The target is a MarR family protein from Eubacteriales.

Target sequence: MTDRFETFTTDIASIYKSIQKIKKYEMNKIGLKGTHVTCMNLLNNTPEGLTASEICLLAKEDKAGISRALSELFEKDFVQYISDTEAADKRKYRAKVTLTDKGLSYAKKVNTSIVNAVTFGGSDISDKNRTIFYSVLTTISENLEKYYYELERNSDNE

Starting binder sequence: SEEELDKLAEEKFEAMLKIVFRLLKELSKENGGLEIYFRAFALEIKDGLFVFTLIFKVQGEEKKVIVTVKPSASIDEIEKIFRKKISEKL

Here is the predicted structure of the unmutated complex.
């Protein structure tokens, strides 16, 4: 019991850390570190764009650091600012940040490198076992999200 | 028409967004490399006028500039107003 739990938590942490190292390795090739990587990840996951304020909130990082990082990404042509129209009874336009074609290309390159690493990691595993593993992994992920949601919900009710 | 006003607002917003970035960079350089960072830029059509809001940081302190113009105002006119108001906040 204890050995299986320790193996689970240790191996999950090790896999996560390995993936983060690979992401860092790929981003370092183009001079991007720390806050830049955080901004690029958020924008890659949000094709419609994010305001600078939304990026600061989601990154949970210093606002001055985010502003500097976005300025540097803009100068390197990894991000661009576009207009966005708020849906409301009033006409409002605000600047949103998106990845440029260059920024998107590098984000996809990093994603491809991760896919290749995961494929290599599973190279000695049969297709059948791989399918079972991903199914079990998804189930565990969903159950842990539900468990934490119930913890939060019960805490708020109390 | 409202469609014509919306299109004009979008066009001027996009043009002015590029211009405010350039202005902040130019004024930083003109003032000995003063740290100036973009924060936010918005346009609201209010009472038939274009109300631009620029938020930026100077040496870590947040500053706000509001420019209200008629929709007919040229990009050059709006840029001159922004340059003056940003400079006043430095």
């Amino acid at each position: 019991m204890t050995d299986r739990f320790e193996t689970f938590t240790t191996d999950i942490a090790s896999i996560y850390k390995s993936i983060q190292k690979i992401k860092k390795y790929e981003m370092n090739k183009i001079g991007l570190k720390g806050t830049h990587v955080t901004c690029m990840n958020l924008l890659n996951n949000t094709p419609e764009g994010l305001t600078a304020s939304e990026i600061c909130l989601l990154a949970k990082e210093d606002k001055a650091g985010i502003s500097r990082a976005l300025s540097e990404l803009f100068e390197k042509d990894f991000v661009q600012y576009i207009s966005d129209t708020e849906a409301a009874d009033k006409r409002k336009y605000r600047a949103k940040v998106t990845l440029t074609d260059k920024g998107l290309s590098y984000a996809k390159k990093v994603n491809t490198s991760i896919v290749n690493a995961v494929t290599f990691g599973g190279s000695d595993i049969s297709d059948k076992n791989r399918t079972i593993f991903y199914s079990v992994l998804t189930t565990i992920s969903e159950n842990l999200e539900k468990y934490y949601y119930e913890l939060e919900r019960n805490s708020d009710n109390e | 028409s409202e469609e014509e006003l919306d299109k004009l607002a979008e066009e001027k917003f996009e043009a002015m967004l590029k211009i405010v970035f350039r202005l902040l960079k130019e004024l930083s350089k003109e003032n000995g490399g003063l740290e100036i960072y973009f924060r936010a830029f918005a346009l609201e059509i209010k009472d038939g006028l274009f109300v631009f809001t620029l938020i930026f940081k100077v040496q870590g302190e947040e500053k706000k500039v509001i420019v209200t113009v008629k929709p007919s105002a040229s990009i050059d006119e709006i840029e001159k107003i922004f340059r003056k108001k940003i400079s006043e906040k430095l």

All structures and effects on binding described here come from a predictive model, not from laboratory measurement.

Q: How would binding to the target shift if the binder took on R39F?

A: It is predicted to strengthen greatly. Arg39, on the binder's first strand, hydrogen-bonds to target Ser67 but holds a positive charge beside target Lys63. Phe39 instead rests against target Ala52, Cys56 and Lys63. Binder Glu62 gains a salt bridge to that lysine, while binder Glu2 loses one to target Arg91. Replacing repulsion with nonpolar contact probably explains the gain, and R39F is carried forward.

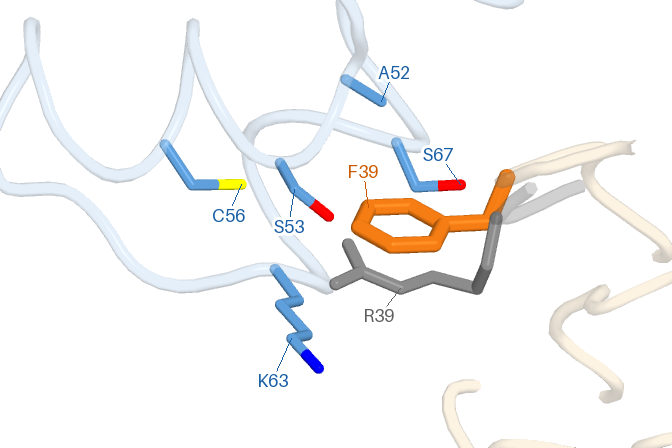
R39F, with the old side chain gray, the new one orange, and target Ala52, Cys56, Lys63 and Ser67 blue. Throughout, dashed lines are the polar contacts of just the one model drawn; some don't hold up in repeat predictions, and the text doesn't count them.

Q: Would you expect L43I and E62R to help this binder engage the target?

A: No, they are predicted to hinder it severely, leaving no reliable bound arrangement. Binder Leu43 pairs backbones with target Tyr93 and touches that residue. Isoleucine may fit poorly there, and arginine on the third strand may repel target Lys63, which Glu62 attracts. Either could be responsible.

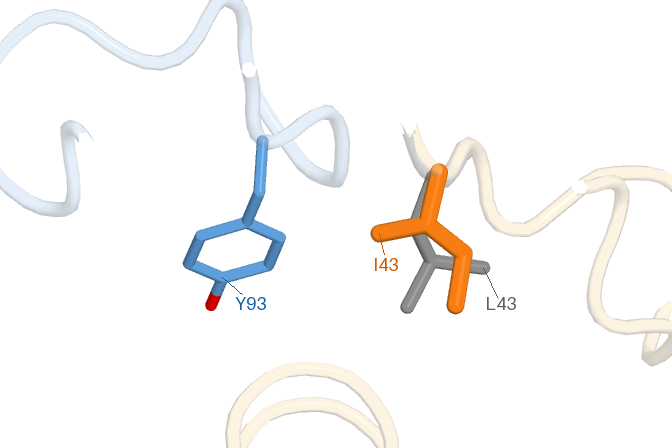
L43I beside target Tyr93.

Q: Do E14V and F38W give better affinity than the best design so far has?

A: No, predicted affinity is poorer. On the binder's first helix, Val14 gives up a hydrogen bond to target Ser83 and only grazes it. Binder Trp38 keeps phenylalanine's contacts and adds a hydrogen bond to target Tyr81, but binder Leu17 loses target Ala95. The losses apparently outweigh the new bond.

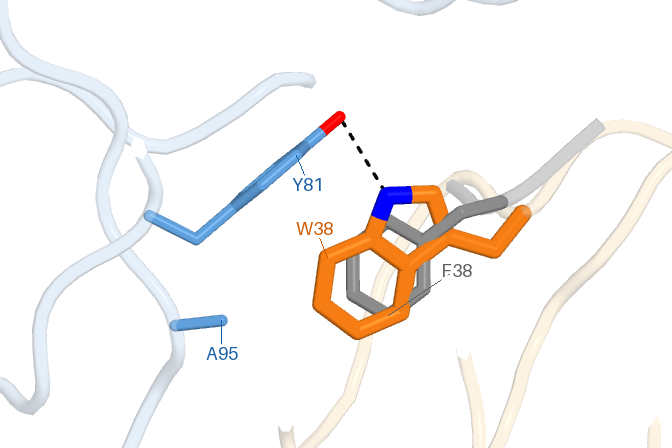
F38W with target Tyr81 and Ala95.

Q: How would binding shift with F13V and F21Y?

A: It is expected to weaken sharply, and the mutant cannot be placed on the target with confidence. In the binder's first helix, Phe13 normally meets target Ser83, Tyr93, Arg94 and Ala95, and Phe21 meets target Phe74 and Tyr81. Shrinking one side chain or adding a hydroxyl to the other could spoil this fit.

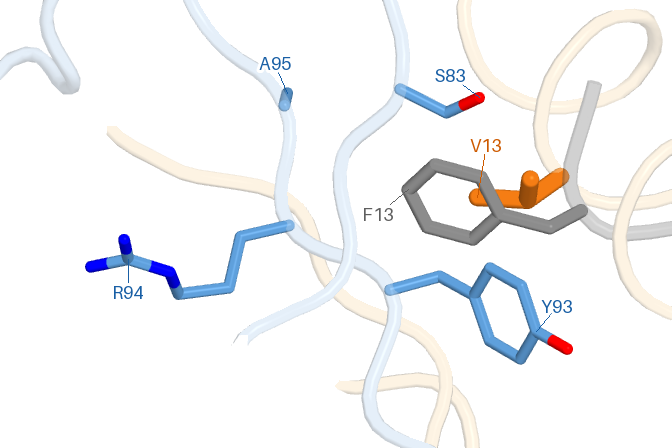
F13V with target Ser83, Tyr93, Arg94 and Ala95.

Q: Would you expect L43W and I45W to help engagement?

A: No, modelled engagement is far poorer. Both tryptophans preserve the strand's backbone bonds to target Tyr93 and Arg91, but binder Asp6 and Ala9 lose their hold on that tyrosine. The bulky rings may crowd the helix away.

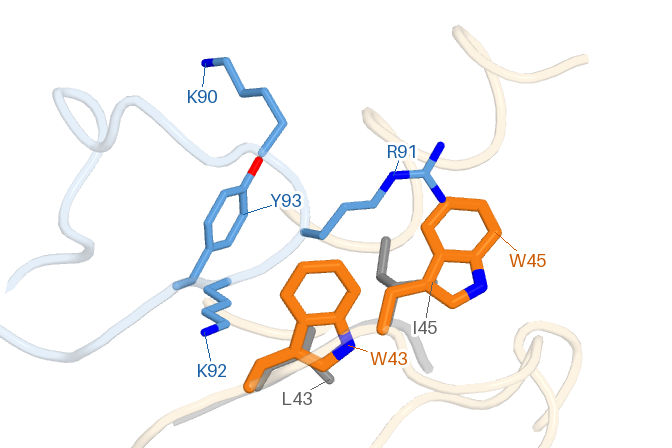
L43W and I45W along target Lys90 to Tyr93.

Q: Does F13T give better affinity than the best design so far has?

A: No, computed affinity is poorer. Binder Thr13 still touches target Ser83 and Tyr93 but not Arg94 or Ala95, and binder Glu14 loses its hydrogen bond to target Ser83. New contacts elsewhere do not compensate, suggesting that the ring's reach matters.

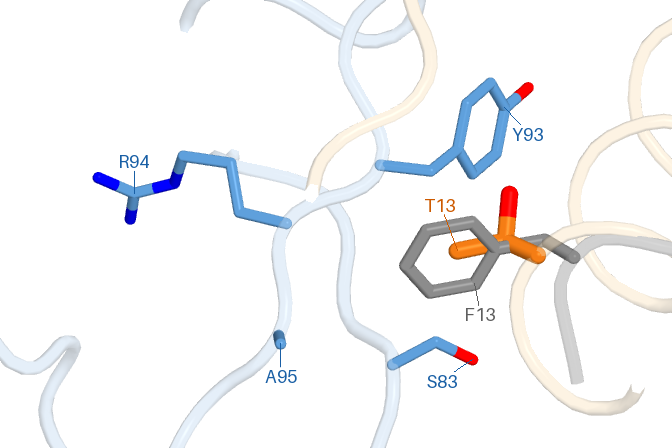
F13T with target Ser83, Tyr93, Arg94 and Ala95.

Q: How would binding shift if the binder took on E10D and L17H?

A: It is predicted to weaken, with the binder sitting differently. Binder position 10 trades contact with target Tyr93 for a salt bridge to Arg94. Binder Leu17 lies against target Tyr81, Ile82 and Ala95, whereas His17 meets target Glu48 and Lys96. A polar ring may suit the original, largely nonpolar patch less well, though its effect is not isolated.

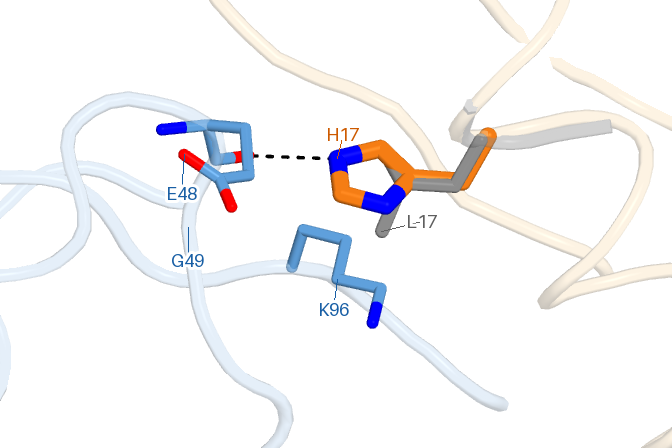
L17H near target Glu48, Gly49 and Lys96, with the old binder laid onto the new pose.

Q: Would you expect A9L and L17Y to help the binder engage?

A: No, predicted engagement suffers badly, and no dependable complex emerges. Both substitutions enlarge binder helix residues already in contact, Ala9 with target Tyr93 and Leu17 with the patch around target Tyr81. Overcrowding is a plausible cause.

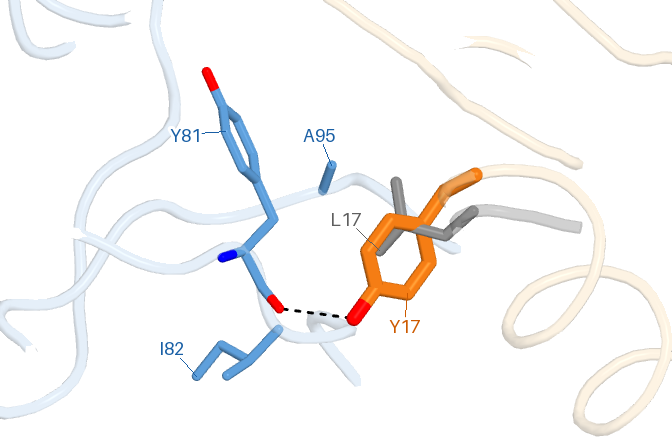
L17Y with target Tyr81, Ile82 and Ala95.

Q: Do D6F and A40E give better affinity than the best design so far has?

A: Yes, predicted affinity is better. Binder Phe6 gives up a salt bridge to target Arg91 and lies against Lys90 and Arg91 in that loop, probably along their hydrocarbon stems. Binder Ala40 has no steady partner, whereas Glu40 hydrogen-bonds to target Thr51 and Ser53 and touches Ala52. Either substitution could supply the gain, and both are kept.

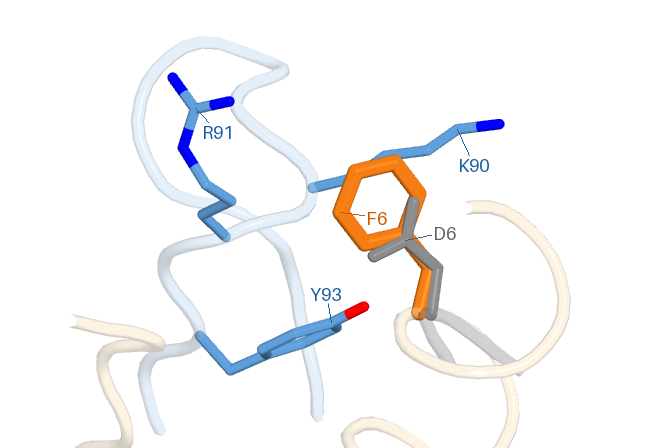
D6F with target Lys90, Arg91 and Tyr93.

Q: How would binding shift with F13I and E44Q?

A: It is expected to weaken. Binder Ile13 is nonpolar but, like threonine, misses target Arg94 and Ala95. Binder Gln44 still touches target Lys92, though without an opposite charge. Either loss may matter.

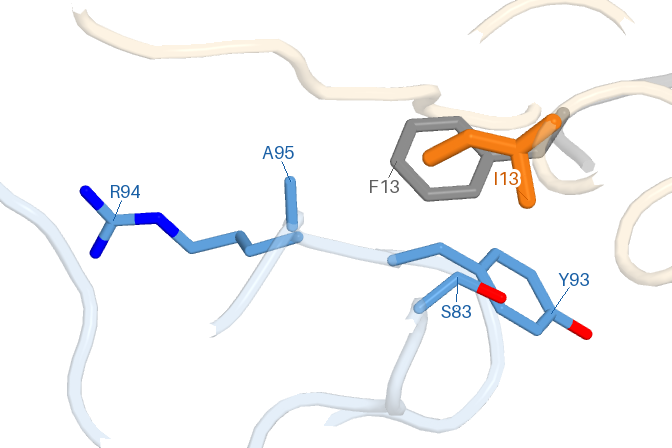
F13I with target Ser83, Tyr93, Arg94 and Ala95.

Q: Would you expect F13Y and L43Y to help engagement?

A: No, they are predicted to hinder it greatly. The new tyrosines hydrogen-bond to the target backbone, at Ala95 and Lys90 respectively. However, binder Tyr13 no longer nestles against target Arg94 and Ala95, and binder Phe6 and Glu40 each lose a hydrogen bond. Accommodating the hydroxyls may distort the wider fit.

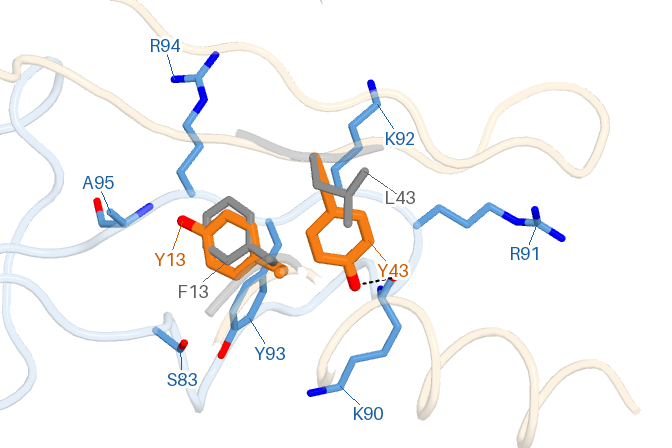
F13Y and L43Y with target Ser83 and Lys90 to Ala95.

Q: Does F6Y give better affinity than the best design so far has?

A: No, computed affinity is about equal, so this mutant is set aside. Binder Tyr6 keeps the contacts with target Lys90 and Arg91 and the backbone hydrogen bond to target Tyr93. Its hydroxyl appears to add nothing.

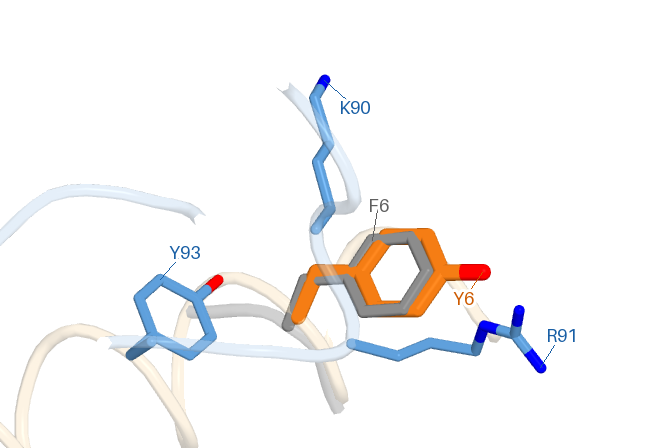
F6Y with target Lys90, Arg91 and Tyr93.

Q: How would binding shift if the binder took on F13W and E44Y?

A: Modelled binding weakens greatly. Binder Trp13 keeps phenylalanine's partners and adds a hydrogen bond to target Ser83, while binder Tyr44 stays against target Lys92. Yet binder Leu17 and Tyr37 lose touch with target Ala95 and Ser67, respectively. Extra bulk or the lost negative charge may be responsible.

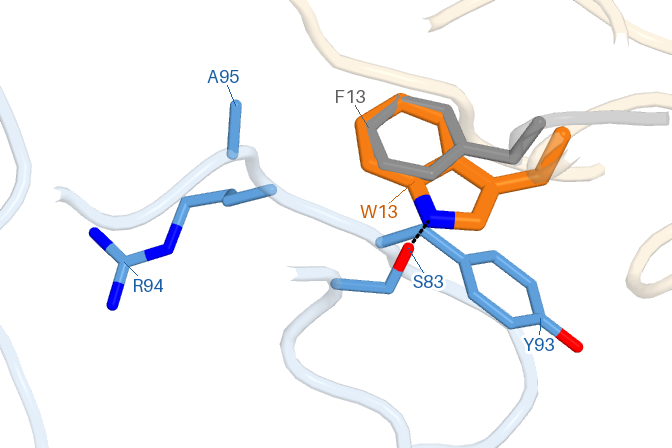
F13W with target Ser83, Tyr93, Arg94 and Ala95.

Q: Would you expect E14F and E44Q to help the binder engage?

A: No, predicted engagement is poorer. Binder Phe14 touches target Ile82 as well as Ser83, and binder Gln44 retains target Lys92, so the contacts do not explain the decline. Removing negative charges near a positive stretch of the target is one possibility.

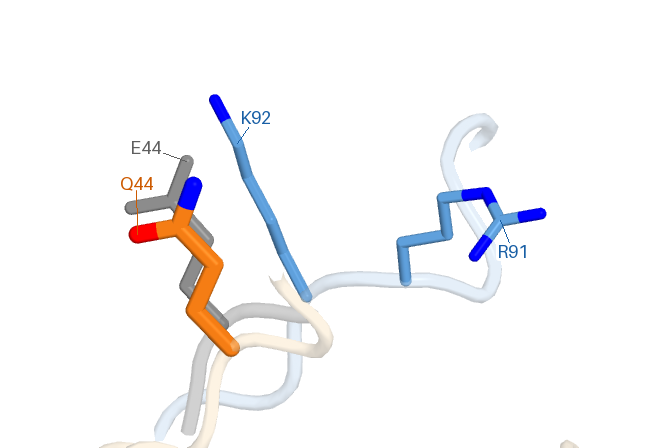
E44Q beside target Arg91 and Lys92.

Q: Do F6Y and K57M give better affinity than the best design so far has?

A: Yes, predicted affinity is better, and both are kept. F6Y alone makes little difference, which points to K57M on the binder's second strand. Lys57 sits against target Lys63, whereas uncharged methionine keeps that contact and also reaches target Ala64. Binder Glu62 now rests against the target lysine too, although binder Phe38 loses a backbone bond to target Ser67. Relief of repulsion is again a likely cause.

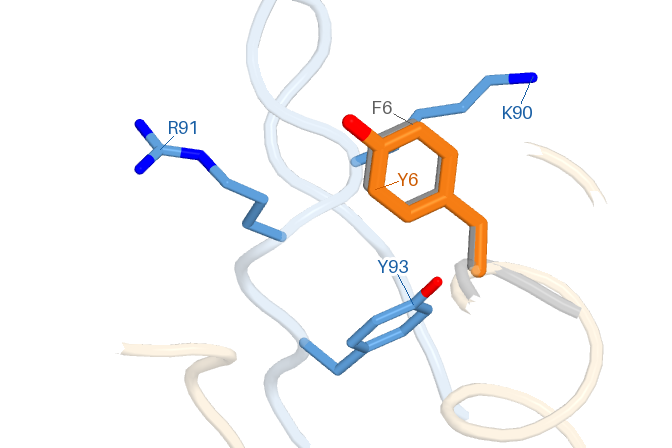
F6Y beside target Lys90, Arg91 and Tyr93.

Q: How would binding shift with E35D and E40Q?

A: It is predicted to stay about the same, and neither is kept. In a binder loop, the shorter Asp35 loses the salt bridge to target Arg68. Binder Gln40 retains only a hydrogen bond to target Ser53. The lost contacts seem to contribute little.

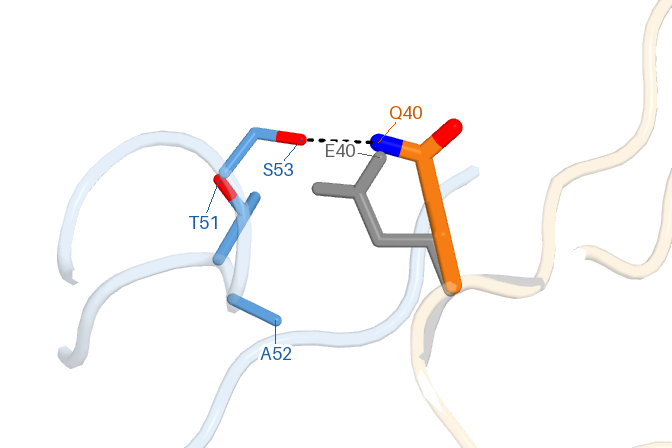
E40Q with target Thr51, Ala52 and Ser53.

Q: Would you expect F39V and I45V to help engagement?

A: No, they are predicted to hinder it. Binder Val39 only brushes the patch that phenylalanine covers, and neighbouring Glu40 loses part of its hold on target Thr51 and Ser53. Binder Val45 keeps isoleucine's contacts with target Arg91, making the missing ring the likelier cause.

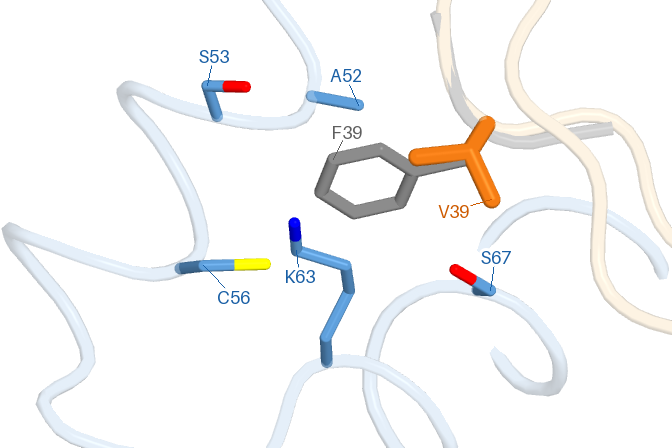
F39V with target Ala52, Ser53, Cys56, Lys63 and Ser67.

Q: Do A9V and E10L give better affinity than the best design so far has?

A: No, computed affinity is about equal, and neither is kept. Both helix positions still touch target Tyr93, while binder Tyr6 loses its hydrogen bond to that residue and binder Leu43 no longer leans on it. The added nonpolar surface may offset these losses.

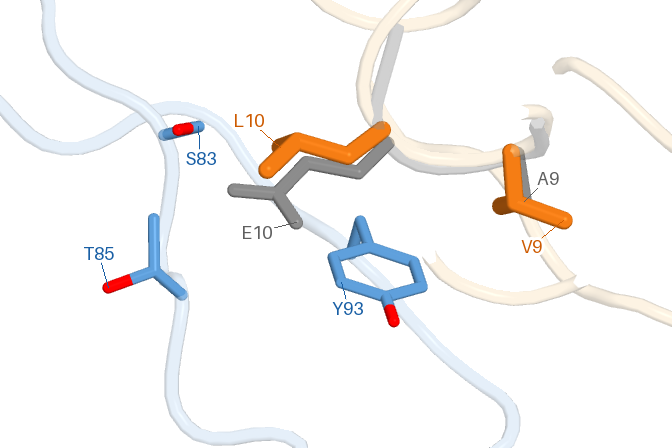
A9V and E10L with target Ser83, Thr85 and Tyr93.

The best design overall carries D6Y, R39F, A40E and K57M. It has a confidently modelled interface and is predicted to bind far better than the start.

Its sequence: SEEELYKLAEEKFEAMLKIVFRLLKELSKENGGLEIYFFEFALEIKDGLFVFTLIFMVQGEEKKVIVTVKPSASIDEIEKIFRKKISEKL

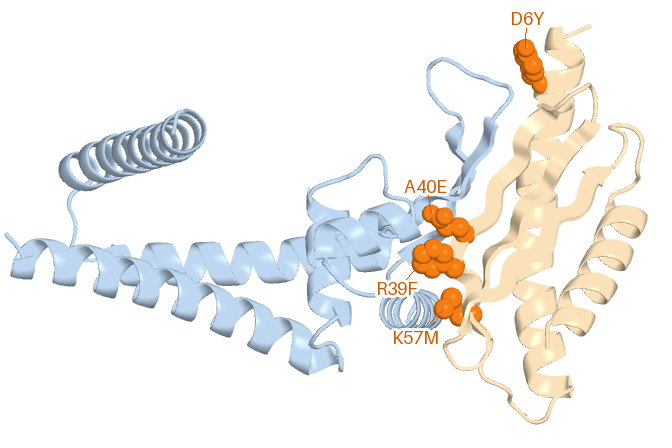
The final complex, with the target pale blue, the binder pale orange and side chains that differ from the start as orange spheres.

The predictions favor a binder strand whose residues 41, 43 and 45 pair backbones with target Ala95, Tyr93 and Arg91. Beside it, the binder's helix presents Phe13 to target Tyr93 through Ala95, and Leu17 and Phe21 to the surface around target Tyr81. Near target Lys63, they favor an aromatic ring at binder position 39, an uncharged chain at 57 and probably an acid at 62. Phenylalanine or tyrosine suits binder position 6, in company with a hydrogen-bonding side chain at 40.

They disfavor positive charge near target Lys63 and, judging from paired substitutions, much bulkier residues at binder positions 17, 43 and 45 or loss of the acid at 44. Every mutant that replaces binder Phe13, with something smaller or larger, is predicted to bind less well, and an added hydrogen bond does not appear to make up for a disturbed fit.